Engineer: The target is a HicB-like antitoxin domain-containing protein from Pseudomonadota.

Target sequence: MRFVLALHTDDGVAYGVTVPDLPGCFSAGETLDQAIENAYEAIDAHVELLMDEGESLPELRPLAIHQANPDLSGAVWVVIEVAVERYLSHRK

Starting antibody Fv, numbered sequentially along each chain: VH: QITLKESGPTLVKPTQTLTLTCTFSGFSLSTGNILVSWIRQPPGKALEWLASIIVPGPRLNNPSLKSRLTVTKDTSKNQVVLTMTNMDPVDTATYYCARLQQSTRDRRMEFIWGQGTLVTVSS VL: DIQMTQSPSSLSTSVGDRVTITCRASQDISIVLAWYQQKPGKAPKLLIYAASRLESGVASRFSGSGSGTDFTFTISSLQPEDVATYFCQQSYDNEWTFGQGTKLEIK

Here is the predicted structure of the unmutated complex.
Amino acid sequence: MRFVLALHTDDGVAYGVTVPDLPGCFSAGETLDQAIENAYEAIDAHVELLMDEGESLPELRPLAIHQANPDLSGAVWVVIEVAVERYLSHRK
Amino acid sequence: QITLKESGPTLVKPTQTLTLTCTFSGFSLSTGNILVSWIRQPPGKALEWLASIIVPGPRLNNPSLKSRLTVTKDTSKNQVVLTMTNMDPVDTATYYCARLQQSTRDRRMEFIWGQGTLVTVSS
Amino acid sequence: DIQMTQSPSSLSTSVGDRVTITCRASQDISIVLAWYQQKPGKAPKLLIYAASRLESGVASRFSGSGSGTDFTFTISSLQPEDVATYFCQQSYDNEWTFGQGTKLEIK
């Protein structure tokens, strides 16, 4: 599945990551590349938790919708693909 | 053991700016992957969320208070700072900082609150 | 802004009774809801996170259930030390909002 990442930085070095389509999902890294790598794991874990609890994934919205959100102003925008298909069936 | 402690003035005059500091012990802000929130509770009333910061990350402010609030961090001092302008007697409350950390390894959410500090706004 | 509506606002019952408190969210918050106990002059104490998961060191008489918009907190057998105010909190959108609280007393 493809997820939009909103990345913010205070110093241009370390980055925080929010995942607007997965509310409550966030990560960080000491570099931009590390923050993006950590976002893969954060999304994977977040989706697994939702499936374990019998929830469904939220609808994934277009990038333009998130870019218009003033709470995310100043973000560096990245789109990543995370393989979450193994979690889309409920655990047995 | 992780603890949070709020510090700052206990008495503020109307129109002054309040600055409160949340200091973390047993945990470093430089490791990131946390959300820090400021919350207040007027005497005998419900809790009210003021602002949050993902460290490092976006800052979210209560829309009704947005123009008055600033949240910053100082990783070298292990601190998150709240600034609130134009204080008024209705802002008298106990102010808390709180932390949410999301552990991706064991998929656990960890909530930790400070002890709170009472701020009185009067002439 | 996600509103949390908590019910009842106060409750007086006997030791050993089952206590039920509800929260309703103004929109779907999945399971991203916590329950707290607060005693006068003290910081809130976390009891339940992720709607139903018991925090470490919290007595097993406390439980939570629900998802989406409707959530329930239960004390299976009320103890004297459980006299406090209880409230829910959502952290779904990283803008924490709280129920107005339920004051629990022993009659």

Analyst: All structures and binding effects here are model predictions, so experiments might show otherwise.

Engineer: Is the VH L100F + VH D106K design worse at binding than our starting template?

Analyst: No, it is predicted to be equivalent, so the template stays. VH Leu100 rests against target Phe26, whereas the larger phenylalanine only grazes it. VH position 106 has no lasting contact with either charge. VH Gln102 also leaves Phe26, while VH Asn33 gains a hydrogen bond to the backbone of target Ala28, which may compensate.

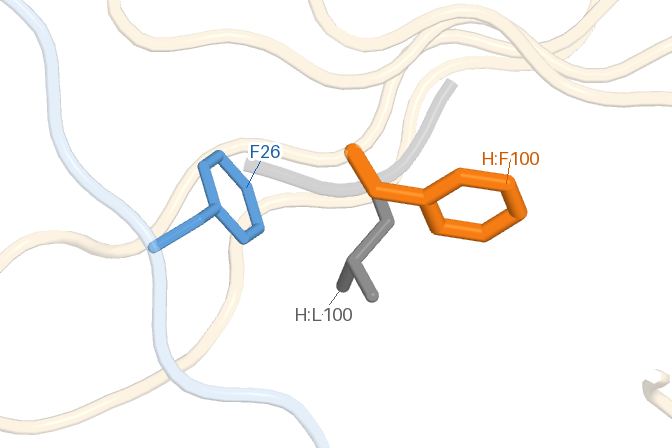
VH L100F beside target Phe26, with the old side chain gray, the new one orange and the target blue. In every panel, a dashed line is a polar contact in that particular model; some don't hold up in repeat predictions, and the text doesn't count them.

Engineer: Would ordering VL S52K give me a better binder than I have now?

Analyst: No, an equivalent binder is expected, and we keep the template. VL Ser52 only brushes target Glu53, while lysine forms a salt bridge with it. VH Thr104 also gains a hydrogen bond to target Glu41. The bridge may add little because VL Arg53 already pairs with Glu53.

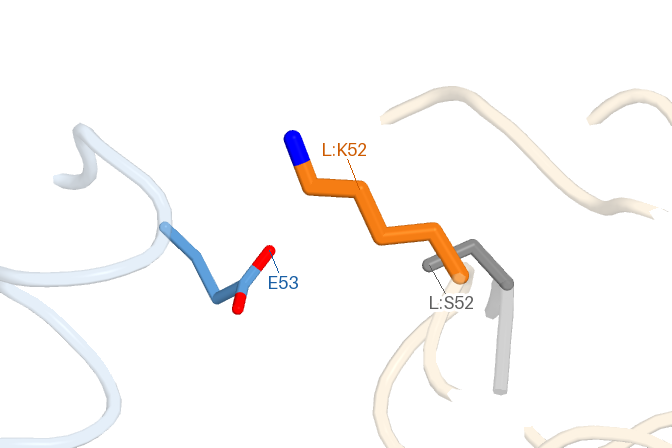
VL S52K beside target Glu53.

Engineer: How does VH G57E + VL Y92D alter recognition of the target?

Analyst: Predicted recognition worsens, so neither is kept. In the template, VH Gly57 lightly touches target His8 and Gly16, and VL Tyr92 lies against target Pro23 with a backbone hydrogen bond to Gly24. The new design cannot be placed reliably on the target, so its contacts cannot explain the loss or assign it to either substitution.

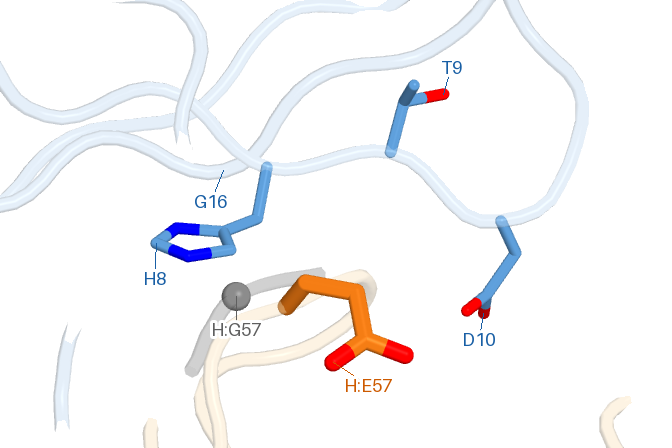
VH G57E with target His8, Thr9, Asp10 and Gly16.

Engineer: If we make VL N94L, do we lose affinity?

Analyst: No, we gain predicted affinity, and this becomes the template. VL Asn94, in CDR-L3, skims target Gly24 and Phe26. Leucine extends that light contact to target Thr18 and Pro23. A nonpolar side chain probably suits the Pro23 and Phe26 patch better than an amide that prefers water.

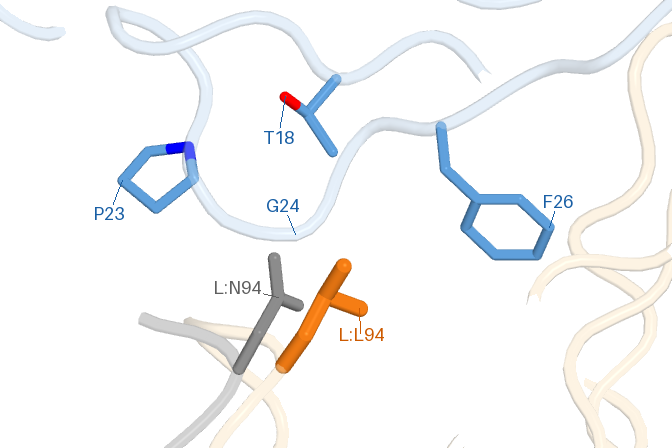
VL N94L with target Thr18, Pro23, Gly24 and Phe26.

Engineer: Does VH G32S make this a weaker binder?

Analyst: Yes, it is modelled as weaker, so glycine stays. VH Gly32, in CDR-H1, has no stable contact, and serine reaches target Ala28. However, VH Pro56 trades target Ala28 and Gly29 for Tyr15, and VH Pro58 loses target Gly16. The added side chain may unsettle neighbouring CDR-H2.

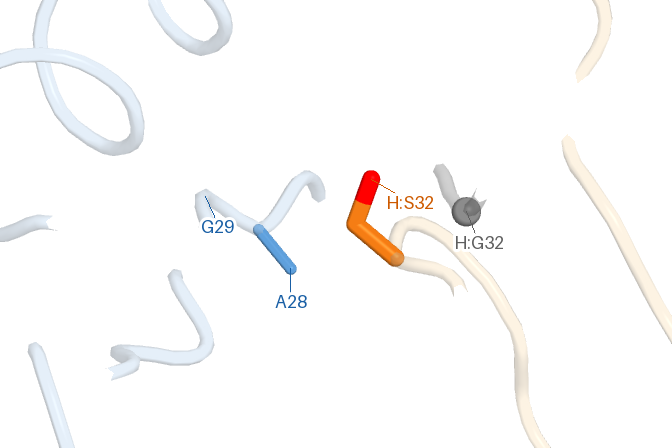
VH G32S with target Ala28 and Gly29.

Engineer: Does VH P58Y reduce how well the binder holds on?

Analyst: No, the predicted hold becomes far firmer, and we carry this forward. VH Pro58 contacts target His8 and Gly16, while tyrosine lies against His8 and Thr18. VH Asn33 gains target Ser27 and Asn38, and VH Val55 gains Tyr15, although VH Pro56 loses Ala14, Ala28 and Gly29. The ring may cover these strands better, or removing proline may let CDR-H2 settle differently.

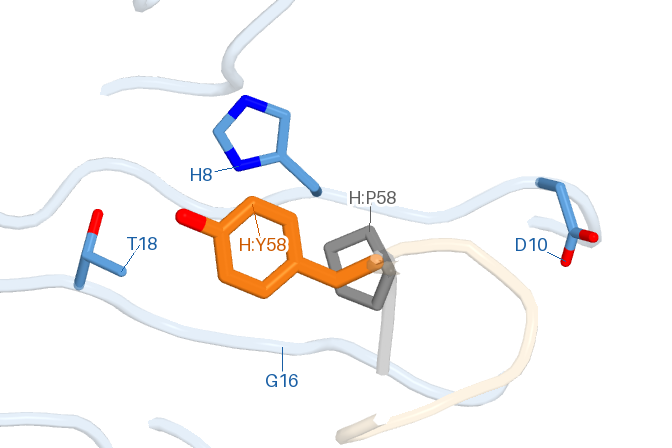
VH P58Y with target His8, Asp10, Gly16 and Thr18.

Engineer: Is the VH G57H design worse at binding than the template?

Analyst: Yes, it is predicted to be far worse, and we drop it. VH Gly57 only grazes target His8, Thr9 and Asp10, whereas histidine presses against them. VL Ser30 gains a hydrogen bond to target Glu55, and VH Arg105 loses packing against target Asp44. These contacts hardly explain so large a loss. The loop may need a backbone shape that glycine adopts most easily.

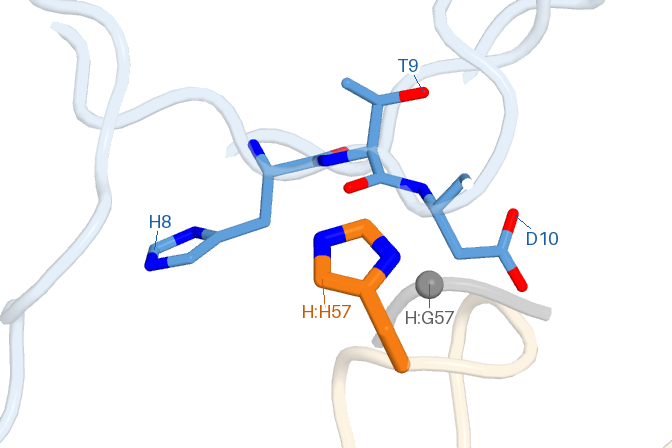
VH G57H with target His8, Thr9 and Asp10.

Engineer: Would ordering VH S30K + VL S52N give me a better binder?

Analyst: No, a worse one is expected, so the template stands. VH Ser30 brushes target Glu30, but lysine finds no steady partner despite its complementary charge. VL Asn52 keeps the hydrogen bond that serine makes to target Glu53 in this template. VH Tyr58 gains target Asp71 and Leu72, while VH Asn33, Val55 and Gln102 lose target Asn38, Tyr15 and Ala42, respectively. Neither substitution can be blamed alone.

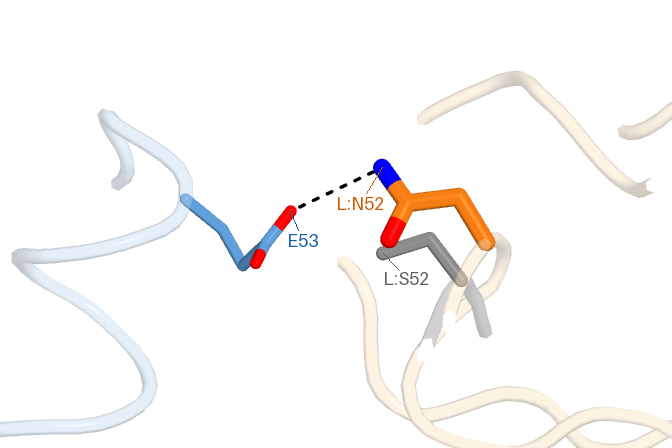
VL S52N beside target Glu53.

Engineer: How does VH N33F alter recognition?

Analyst: Modelled recognition worsens sharply, so asparagine stays. VH Asn33 contacts target Ser27 and Asn38 and hydrogen-bonds to the backbone of Ala28. Phenylalanine's ring cannot make that bond and meets target Phe26 instead. The binder shifts, and VH Gln102 loses target Phe26 and Ala42. A bulky ring seems to fit this polar spot poorly.

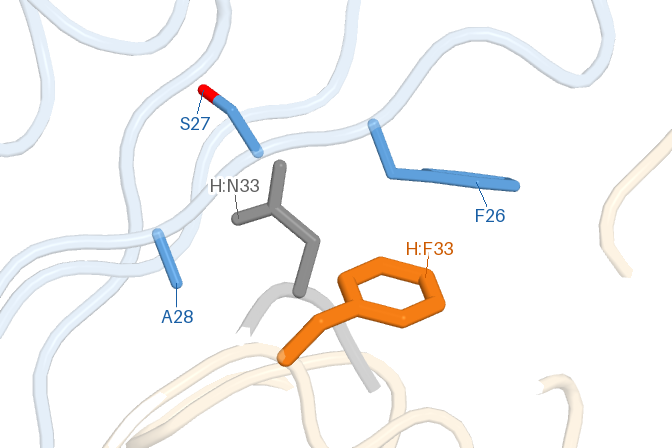
VH N33F with target Phe26, Ser27 and Ala28, with the old binder laid onto the new pose.

Engineer: If we make VH R105G, do we lose affinity?

Analyst: No, predicted affinity is about the same, and the template is unchanged. VH Arg105, in CDR-H3, forms a salt bridge with target Asp44 but also sits near target Arg86. Glycine merely skims target Ala45. Losing an attraction and a repulsion together may roughly cancel.

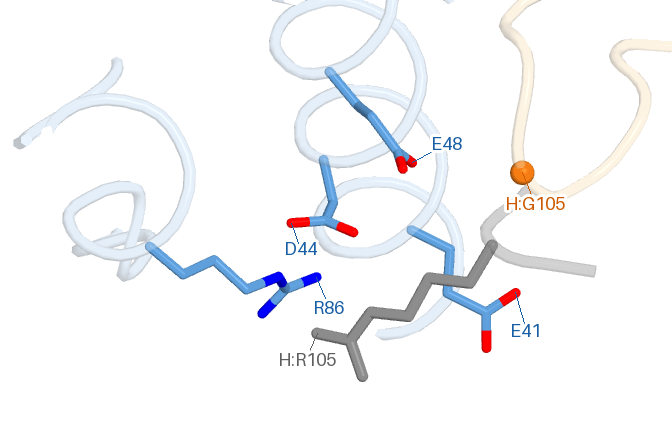
VH R105G with target Glu41, Asp44, Glu48 and Arg86.

Engineer: Does VH V55L make this a weaker binder?

Analyst: Yes, far weaker in the prediction, so we keep valine. VH Val55 nestles against target Ala14, Tyr15 and Gly16. Leucine makes only glancing contact with Tyr15, Gly16 and Ala28, and VH Pro56 takes over Ala14 and Tyr15. VH Asn33, Gln102 and Arg105 also lose packing against the target helix. Both side chains are hydrophobic, so shape probably matters here.

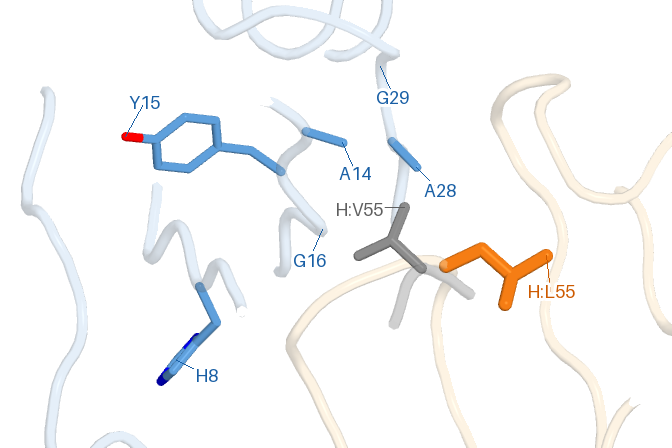
VH V55L with target Ala14, Tyr15, Gly16 and Ala28.

Engineer: Does VH V55Y loosen the binder's hold?

Analyst: Yes, the computed hold is reduced, and valine stays again. Tyrosine gives up valine's contacts and just brushes target Ala28, while VH Pro56 meets target Ala14 and Tyr15 and makes a backbone hydrogen bond to Gly16. Compact valine appears to fit best, though size alone is not the explanation, since tyrosine costs less than leucine.

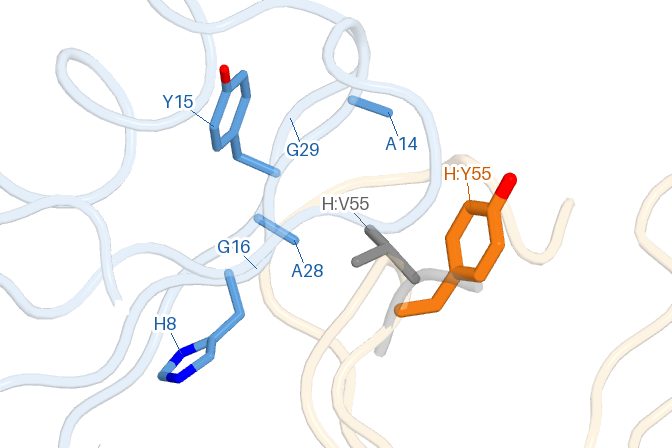
VH V55Y with target Ala14, Tyr15, Gly16 and Ala28.

Engineer: Is the VH L100Q design worse at binding than the template?

Analyst: No, it is predicted to be better and becomes the template. Both leucine and glutamine lie against target Phe26, so the differences are elsewhere. VH Gln102 trades target Ala42 for Ser27, which VH Asn33 releases, and VH Ser103 picks up Ala42. Glutamine may help CDR-H3 seat itself, whereas the earlier design with phenylalanine here shows no gain.

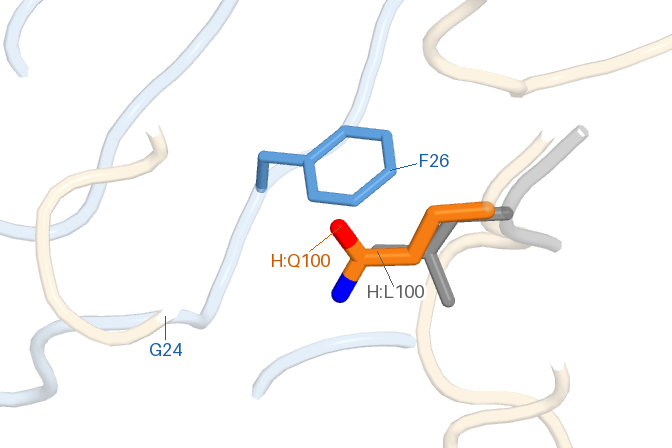
VH L100Q with target Gly24 and Phe26.

Engineer: Would ordering VH Y58N + VL V32L give me a better binder?

Analyst: Yes, a better binder is expected, and both enter the template. VH Asn58 keeps tyrosine's contact with target His8 and exchanges Thr18 for Gly16. In CDR-L1, VL Val32 only grazes target Pro23, while the longer leucine settles against target His46. VL Ser30 also gains a hydrogen bond to target Glu55. The credit cannot be divided, but VH position 58 apparently works without an aromatic ring.

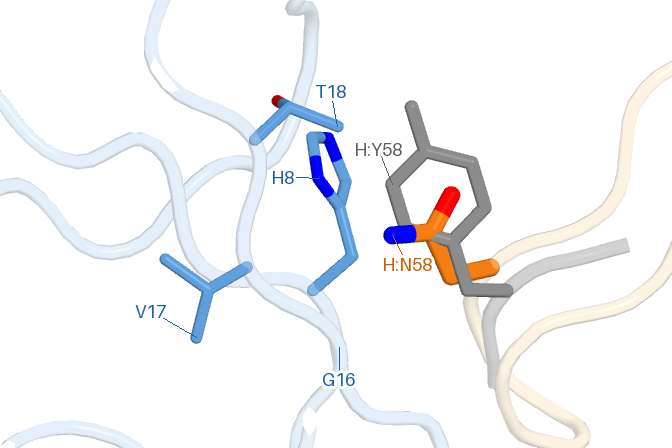
VH Y58N with target His8, Gly16, Val17 and Thr18.

Engineer: How does VH R105Y alter recognition?

Analyst: Predicted recognition is essentially unchanged, so arginine stays. VH Arg105 now bridges to target Asp44 and Glu48, still near Arg86. Tyrosine hydrogen-bonds to Asp44 and lies along Asp44, Ala45 and Glu48. Packing may substitute for charge pairing, but the similar result with glycine suggests this side chain adds little overall.

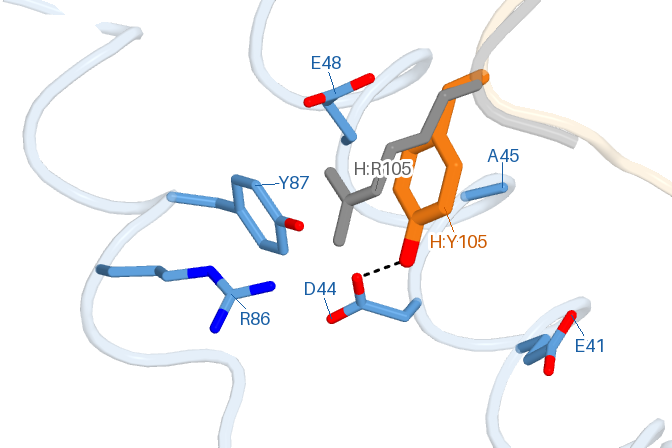
VH R105Y with target Asp44, Ala45, Glu48 and Arg86.

Engineer: If we make VH L35V + VH P56Y, do we lose affinity?

Analyst: Yes, predicted affinity falls, and neither is kept. VH Val35 contacts target Phe26, as leucine does. VH Pro56 scarcely reaches target Asp10, while tyrosine spreads over Ala14, Tyr15, Gly29 and Glu30, with a backbone hydrogen bond to Gly16. Salt bridges to Asp10 also appear, but VH Ile54 loses target Phe26, and VH Val55 loses Tyr15 and Gly16. The pair may displace better contacts than it creates.

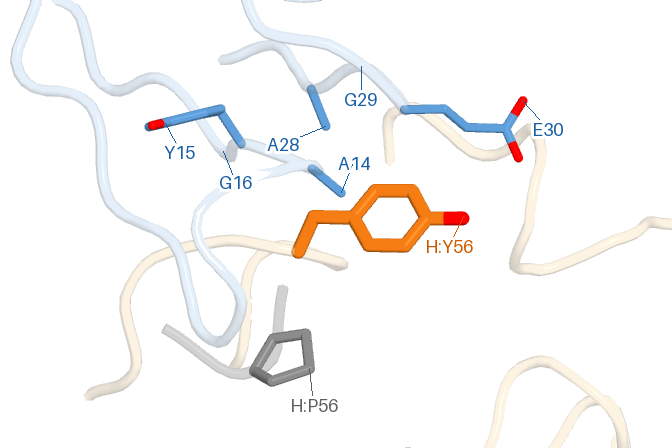
VH P56Y with target Ala14, Tyr15, Gly16, Gly29 and Glu30, with the old binder laid onto the new pose.

Engineer: Does VH N33K + VL S30I make this a weaker binder?

Analyst: No, modelled binding is about the same, so the template stands. VH Asn33 now only skims target Phe26, Ala28 and Asn38, while lysine lies against Asn38 and forms a salt bridge with Glu41. VL Ile30 replaces serine's hydrogen bond to target Glu55 with packing against Leu50 and Glu55. Losses may offset this: VH Gln102 gives up its bond to the Asn38 backbone, and VL Ile31 and Leu32 leave target Leu50 and His46.

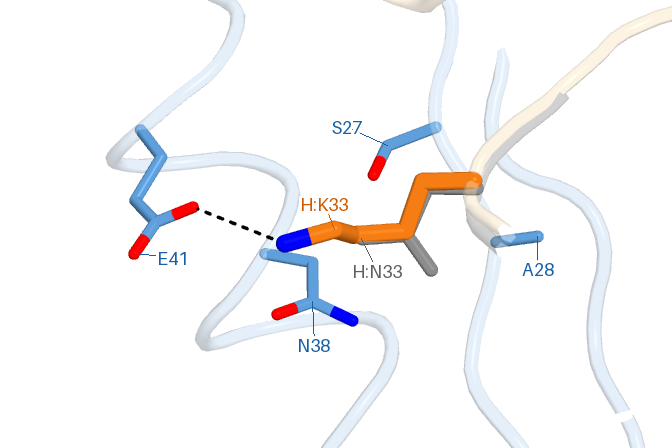
VH N33K with target Ser27, Ala28, Asn38 and Glu41.

Engineer: Which design is best overall?

Analyst: The one carrying VH P58N + VH L100Q + VL V32L + VL N94L relative to the start, and its predicted binding is far better than the start's.

Final sequence: VH: QITLKESGPTLVKPTQTLTLTCTFSGFSLSTGNILVSWIRQPPGKALEWLASIIVPGNRLNNPSLKSRLTVTKDTSKNQVVLTMTNMDPVDTATYYCARQQQSTRDRRMEFIWGQGTLVTVSS VL: DIQMTQSPSSLSTSVGDRVTITCRASQDISILLAWYQQKPGKAPKLLIYAASRLESGVASRFSGSGSGTDFTFTISSLQPEDVATYFCQQSYDLEWTFGQGTKLEIK

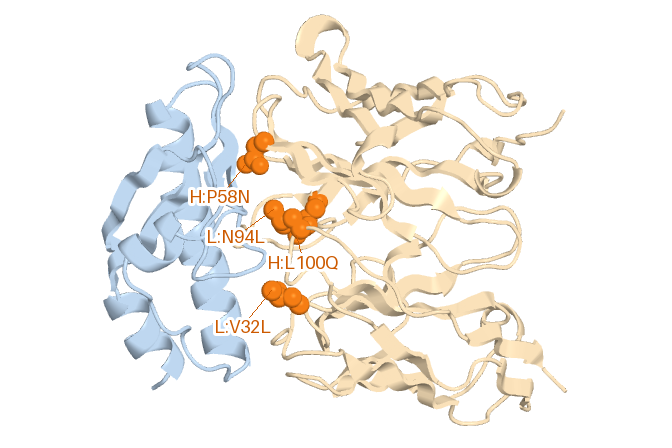
The final complex, with the target pale blue, the binder pale orange and side chains that differ from the start as orange spheres.

Engineer: What does this target want from a binder?

Analyst: The predictions favor surrounding target Phe26 with nonpolar VH Leu35, VH Ile54 and VL Leu94, alongside glutamines at VH 100 and 102. Near target His8 and Ala14 to Gly16, they favor compact VH Val55, glycine at VH 57, and replacing VH Pro58 with tyrosine or, together with VL Leu32, asparagine.

Along the target helix, they favor small, polar VH Ser103 and nonpolar VL Leu32 at His46, hydrophobic VL Ile31 at Leu49 and Leu50, and positive VL Arg53 at Glu53. VH 105 tolerates very different side chains.

They disfavor larger residues at VH 32, 55 and 57, and a bulky ring at VH 33. Extra salt bridges bring no clear predicted gain, and new contacts are best judged against the ones they displace.